# A three-helix minibinder against a bacterial acyl-CoA thioesterase

The target is an acyl-CoA thioesterase from bacteria.

Target sequence: MQQGKAVRTQLSVRYADTDQMGVVYYANYLVWFEVGRNAFFRVLGDSYRRWEEAGLLLPVVEAGCRYYQPAHYDDEVTVATTLANLSVARLTFTYRVERGTVLLAEGHTVHAFLGPGGRPVNLKKAFPGLWDKLLPCVAPPAGREPGTPGAAKQRG

Starting binder, the first parent sequence: LRRDYASFEEADDDISERLFDILYEERDVDAGLELLDVLARNAERAGSGDRDVRQLARIFLGGFARENPDVARRVDEIRRRYGIR

Nothing here was tested at the bench: the structures, and every effect on binding, are a model's predictions.

## Around the target's Arg90

The first mutant carried two mutations, serine in place of Asp12 and serine in place of Gly63. Its predicted grip on the target was much looser than the parent's, so the parent sequence stayed as it was. In the parent, the binder's Asp12, on helix 1, formed a salt bridge with the target's Arg90, while Gly63, on helix 3, only grazed the target's Pro120. The model could not place the mutant reliably, so there are no new contacts to read. Serine has no charge to offer Arg90, which may have contributed, but the two mutations cannot be separated here.

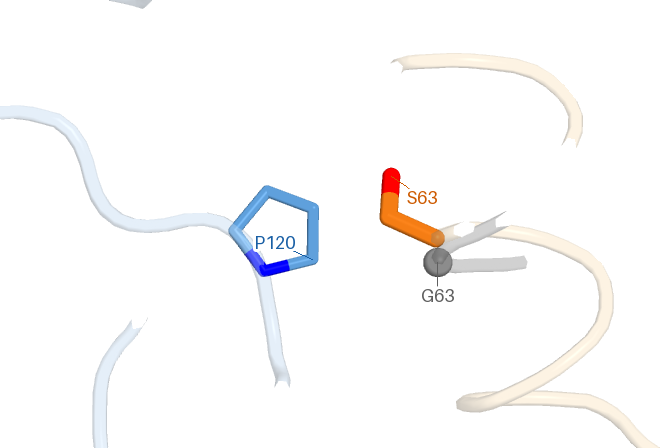
Serine in place of Gly63, laid onto the parent's pose near the target's Pro120, with the old side chain in gray, the new one in orange and the target in blue. Only one of the repeated predictions is pictured each time, with dashes for its possible hydrogen bonds; the text counts only contacts that most of the models share.

The next mutant put leucine in place of Ser16 and glutamine in place of Asp52. The predicted bond with the target was far weaker than the parent's, and neither mutation was kept. Ser16 had lightly touched the target's Val88 and Ala89 from helix 1. Asp52, at the start of helix 3, had used its backbone to hydrogen-bond the target's Arg90. With both changed, no dependable binding pose emerged. Leucine is much larger than serine and may have crowded that spot, though the glutamine could equally be to blame.

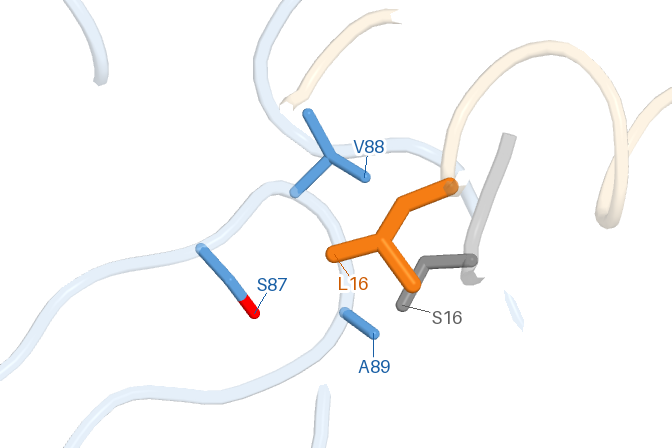
Leucine in place of Ser16, with the target's Ser87, Val88 and Ala89.

Three mutations on helix 1 came next: proline in place of Phe8, arginine in place of Glu9 and serine in place of Asp12. Once they were introduced together, the predicted interaction strengthened greatly, and this mutant became the new parent sequence. The binder settled into a shifted pose. Phe8 had only brushed the target's Arg90, and Pro8 had no steady contact. Glu9 had grazed the target's Asn85, whereas Arg9 now lay close to Arg90, a like charge that does not explain a gain. Ser12 replaced the old salt bridge to Arg90 with a hydrogen bond.

Neighbouring residues moved too. The binder's Asp13 gave up its hydrogen bond to the backbone of Val88, but gained one to Ser87 and a salt bridge with Arg90. Glu17 lost its links to Asn122 and Lys125 and rested against Val88 instead. The new Asp13 salt bridge may have compensated for the charge lost at position 12; which of the three mutations mattered most is unknown.

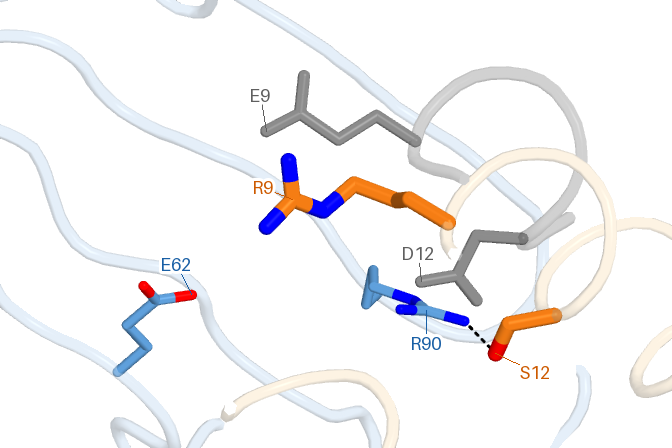
Arginine in place of Glu9 and serine in place of Asp12, with the old binder laid onto the new pose beside the target's Glu62 and Arg90.

## Around the target's Pro120

Serine in place of Gly63 was then tried alone on the new parent. This mutation was predicted to raise binding to the target, and it was carried forward. In the shifted pose, Gly63 had made no steady contact. Ser63 lightly touched the target's Gly118, Arg119 and Pro120. A small side chain that adds a little contact without much bulk is a plausible reason for the gain.

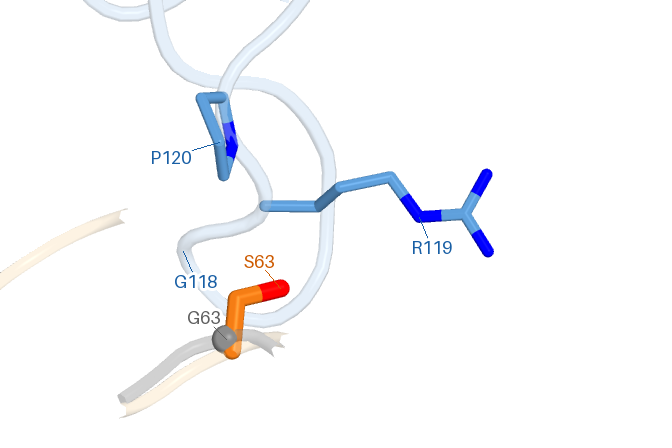
Serine in place of Gly63, with the target's Gly118, Arg119 and Pro120.

The following mutant had glutamate in place of Arg45, on helix 2. Its predicted grip on the target was essentially unchanged, and the parent sequence was retained. Neither the arginine nor the glutamate had a steady contact with the target. Even a full reversal of charge probably matters little to binding at a position this detached from the interface.

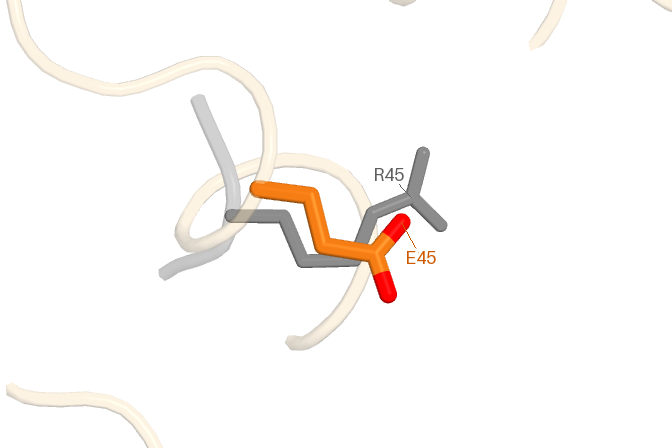
Glutamate in place of Arg45, with no target residue close enough to be drawn.

Next came glutamate in place of Arg9 together with leucine in place of Phe60. In this double mutant the bond with the target was predicted to be far weaker than in the parent, which stayed in place. Arg9 had sat near the like-charged Arg90, so a glutamate might have looked welcome there on charge alone. Phe60, on helix 3, had packed against the target's Pro120, and leucine gives up its aromatic ring. That loss may have hurt, but the model found no reliable pose, and the pair leaves the blame undivided.

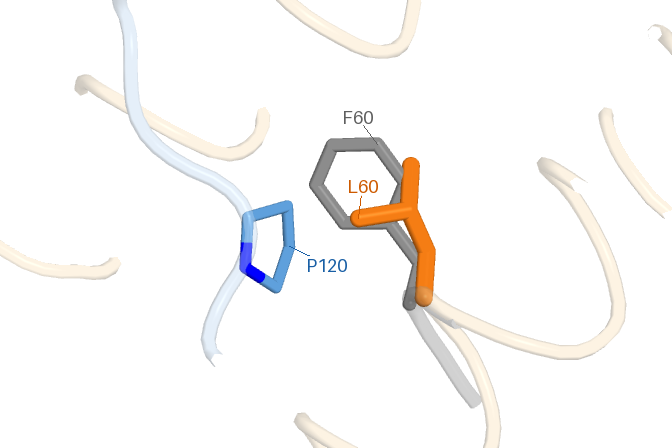
Leucine in place of Phe60, laid onto the parent's pose beside the target's Pro120.

A triple mutant combined aspartate in place of Tyr24, aspartate in place of Leu56 and tryptophan in place of Ile59. With these introduced, the predicted interaction weakened greatly, and none was kept. Tyr24 had packed on the target's Arg119, and Asp24 formed a salt bridge with it. Leu56 had lightly touched Ala89 and Arg90, while Asp56 hydrogen-bonded Ser87. Ile59 had packed on Leu114 and Pro120; Trp59 kept Pro120 but otherwise leaned on Arg90 and Ala112.

The pose moved as well. The binder's Arg9 gained hydrogen bonds to Asn85 and to the backbone of Leu86, and Glu17 regained one to Asn122. In exchange, Ser12 lost its hydrogen bond to Arg90, and Asp13 lost both its hydrogen bond to Ser87 and its packing there. The new polar links evidently did not make up for what was lost, perhaps because two largely nonpolar side chains had become charged ones.

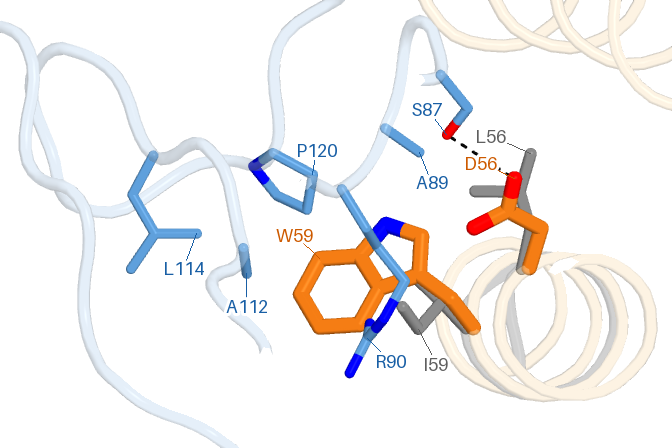
Tryptophan in place of Ile59 and aspartate in place of Leu56, with the old binder laid onto the new pose among the target's Ser87, Ala89, Arg90, Ala112, Leu114 and Pro120.

Methionine in place of Phe60 was tested by itself. This mutation was predicted to lower binding sharply, so phenylalanine remained. Met60 still packed on the target's Pro120, and the binder's Ser63 now packed there too. However, the binder's Arg66 lost its hydrogen bond to the backbone of Gly117. Since contact with Pro120 survived, the missing aromatic ring is a reasonable suspect.

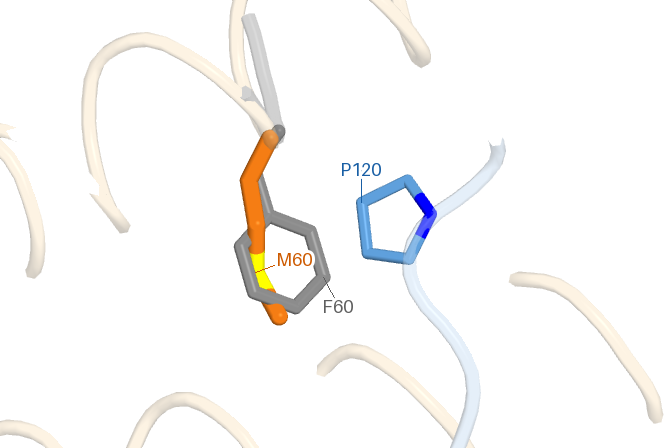
Methionine in place of Phe60, with the target's Pro120.

## Between the target's Arg90 and Lys125

Another double mutant had methionine in place of Arg9 and aspartate in place of Glu25. Its hold on the target was predicted to loosen greatly, and the parent was unchanged. Met9 packed on the target's Arg90, where Arg9 had been an uneasy like-charged neighbour. Asp25 kept the salt bridge that Glu25 had made with Lys125. Leu56 and Ser63 even gained packing, on Arg90 and Pro120 respectively. The one listed loss was the hydrogen bond from Ser12 to Arg90, which seems a thin explanation for so large a drop.

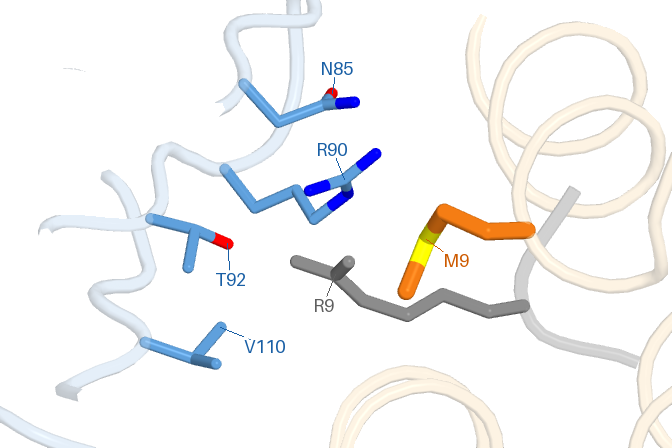
Methionine in place of Arg9, with the target's Asn85, Arg90, Thr92 and Val110.

The next mutant brought together leucine in place of Glu17, tryptophan in place of Phe20 and alanine in place of Gly49. Its bond with the target was predicted to be far weaker than the parent's, and all three were dropped. Glu17 had packed on the target's Val88. Phe20 had covered a broad patch made of Val88, Ala89, Pro120, Val121 and Asn122, while Gly49 had no steady contact. The mutant gave no pose worth trusting. Tryptophan may be too large for the place phenylalanine filled, but the other two mutations keep this uncertain.

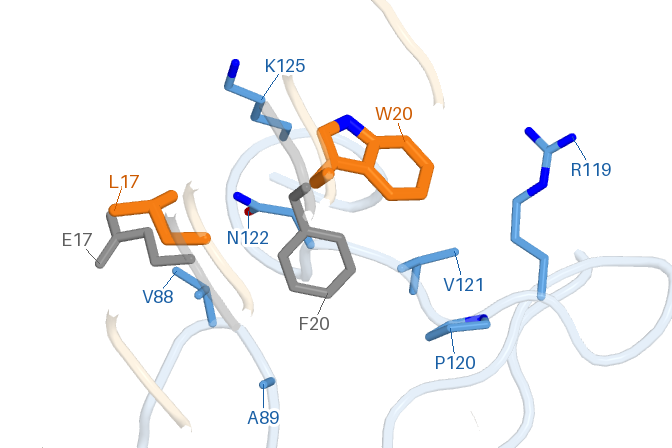
Tryptophan in place of Phe20 and leucine in place of Glu17, with the target's Val88, Ala89, Arg119, Pro120, Val121, Asn122 and Lys125.

Valine in place of Phe60 was again a single mutation. Once it was introduced, the predicted interaction weakened greatly, and the parent sequence stood. Phe60 had packed on the target's Pro120; with valine, the model could not decide how the binder should sit. Valine is smaller and lacks the ring, so it probably offers Pro120 a poorer surface.

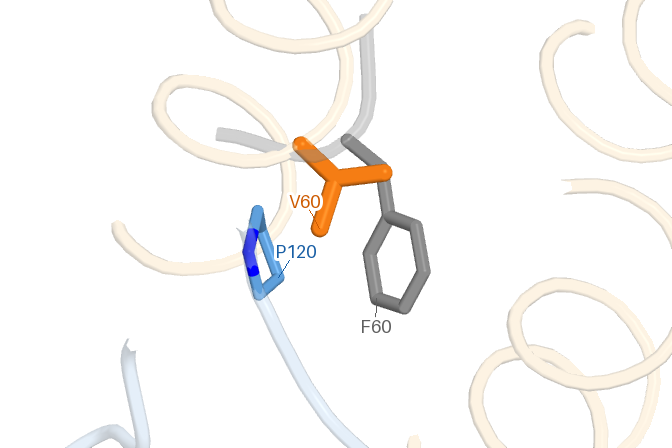
Valine in place of Phe60, with the target's Pro120.

Three mutations were then combined: leucine in place of Arg9, asparagine in place of Asp21 and threonine in place of Gln55. Together they were predicted to lower binding severely, and none was carried forward. Leu9 only skimmed the target's Asn85 and Arg90. Asp21 had formed a salt bridge with Lys125, and Asn21 had no steady contact. Thr55 kept the packing on Val61 that Gln55 had made, and added packing on Val110 and a hydrogen bond to Glu62.

In the shifted pose, the binder's Arg51 packed on and hydrogen-bonded the target's His108. Asp52 packed on Arg90 but lost its salt bridge with it, along with its like-charge closeness to Glu62, and Ser12 lost its hydrogen bond to Arg90. Asparagine is uncharged and cannot replace the salt bridge to Lys125, a likely part of the cost.

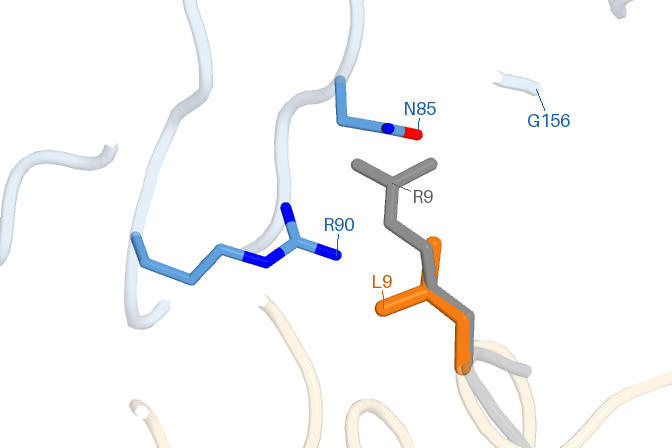
Leucine in place of Arg9, with the old binder laid onto the new pose beside the target's Asn85, Arg90 and Gly156.

## Helix 1 and the loop before helix 3

This mutant had alanine in place of Ser16 and glutamate in place of Asp50. Its predicted grip on the target tightened, and it became the new parent sequence. Ala16 touched the target's Ala89 as lightly as Ser16 had. Glu50, in the loop, now brushed Glu62, a like charge that offers no obvious benefit. Leu56 gained packing on Arg90. Nonpolar alanine may suit its alanine neighbour slightly better than serine, but the contacts do not settle which mutation helped.

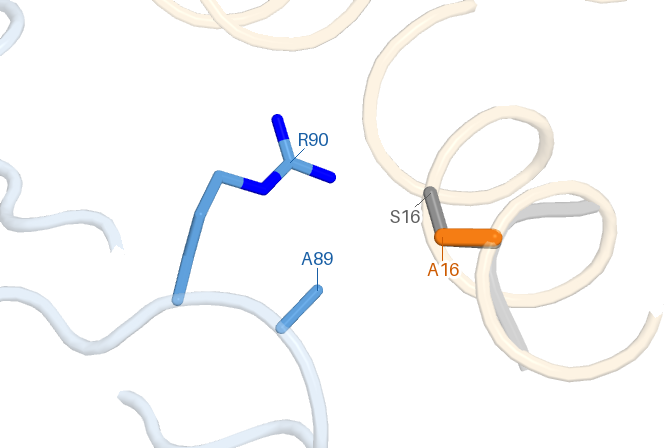
Alanine in place of Ser16, with the target's Ala89 and Arg90.

Tryptophan in place of Glu25 was tried alone. The bond with the target was predicted to be far weaker than in the parent, and glutamate was retained. Glu25 had formed a salt bridge with the target's Lys125. Tryptophan carries no charge to match that lysine, which probably explains some of the loss; no clear pose was found.

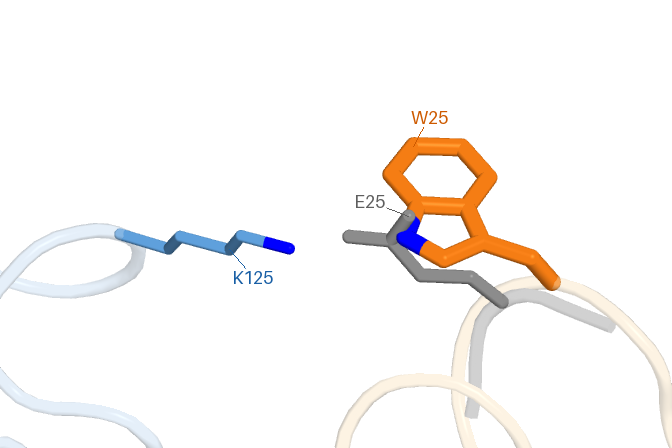
Tryptophan in place of Glu25, with the target's Lys125.

Proline in place of Asp13 and leucine in place of Gly49 followed. With both introduced, the predicted interaction weakened greatly, and the parent was kept. Asp13 had been busy, packing on and hydrogen-bonding the target's Ser87 while forming a salt bridge with Arg90. Gly49 had merely grazed Glu62. The double mutant had no convincing pose. Proline cannot supply the negative charge that faced Arg90, a likely handicap, although leucine's share is unknown.

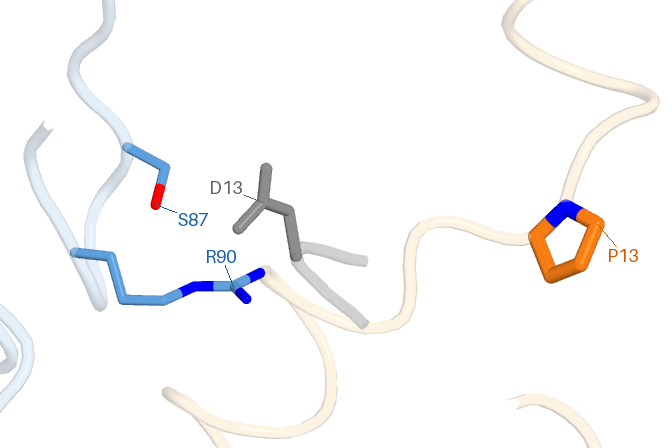
Proline in place of Asp13, laid onto the parent's pose beside the target's Ser87 and Arg90.

Another mutant joined valine in place of Ala16, asparagine in place of Ile59 and tyrosine in place of Glu67. The trio was predicted to reduce binding drastically, and the parent sequence remained. Ala16 had touched the target's Ala89, Ile59 had packed on Leu114 and Pro120, and Glu67 had formed a salt bridge with Arg119. The model offered no firm pose for the replacements. Tyrosine lacks the charge that glutamate had presented to Arg119, one possible cause among three.

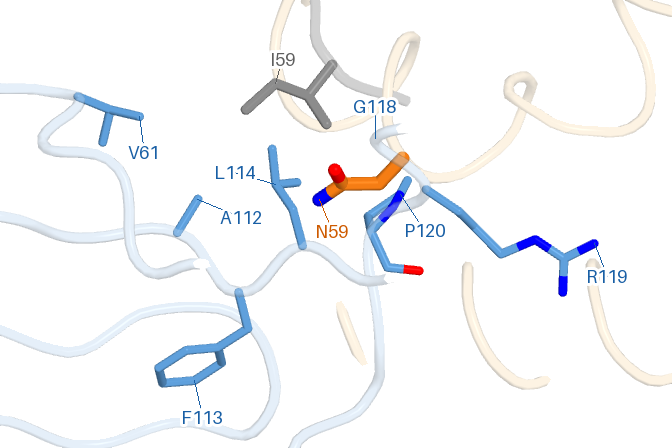
Asparagine in place of Ile59, laid onto the parent's pose among the target's Val61, Ala112, Phe113, Leu114, Gly118, Arg119 and Pro120.

The best design overall was the mutant with Ala16 and Glu50, which also carried Pro8, Arg9, Ser12 and Ser63. It was predicted to bind far more strongly than the starting binder, in a confidently modelled pose.

Final binder: LRRDYASPREASDDIAERLFDILYEERDVDAGLELLDVLARNAERAGSGERDVRQLARIFLGSFARENPDVARRVDEIRRRYGIR

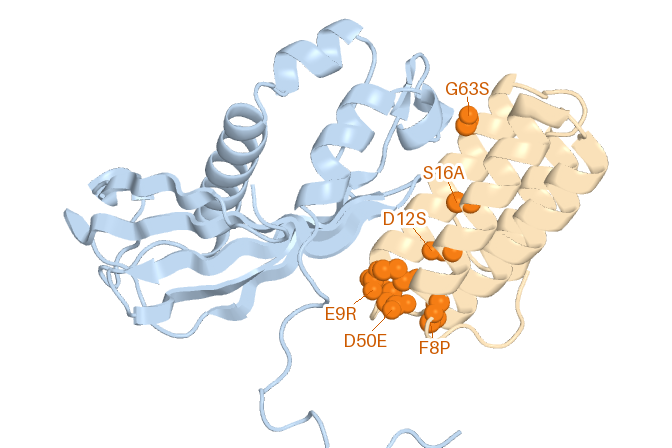
The whole final complex, with the target in pale blue, the binder in pale orange and the side chains that differ from the start as orange spheres.

## What this target wants from a binder

The predictions favor a nonpolar center framed by matched charges. The binder's Phe20 covers the target's Val88, Ala89, Pro120, Val121 and Asn122, while Ile59 and Phe60 pack around Leu114 and Pro120. Position 60 gives the clearest lesson: methionine and valine each failed alone in the predictions, and leucine failed alongside another mutation. Phenylalanine is best kept there. Tryptophan at 20, and tryptophan or asparagine at 59, also look unpromising, though each was tested only in company.

Around that center, negative side chains suit the target's basic residues: Asp13 and Asp52 face Arg90, Asp21 and Glu25 face Lys125, and Glu67 faces Arg119. The case for Glu25 against tryptophan is the firmest, because that mutation stood alone. Arg9 is favored despite lying near Arg90. In the final model it also forms a salt bridge with the target's Glu62, and glutamate, methionine and leucine there all accompanied large predicted losses, always with other mutations present.

Small side chains look safest at the tight edges. Serine at 63 helped by itself in the shifted pose, and alanine at 16 was part of a gain, whereas leucine and valine at 16 appeared only in weaker combinations. Ser12 works in the final design through a hydrogen bond to Arg90, with Asp13 supplying the charge nearby. Position 45 seems free to vary. Above all, the predictions advise against giving up the ring at 60 or the negative charge at 25, and against assuming that a new contact will repay the loss of an old one.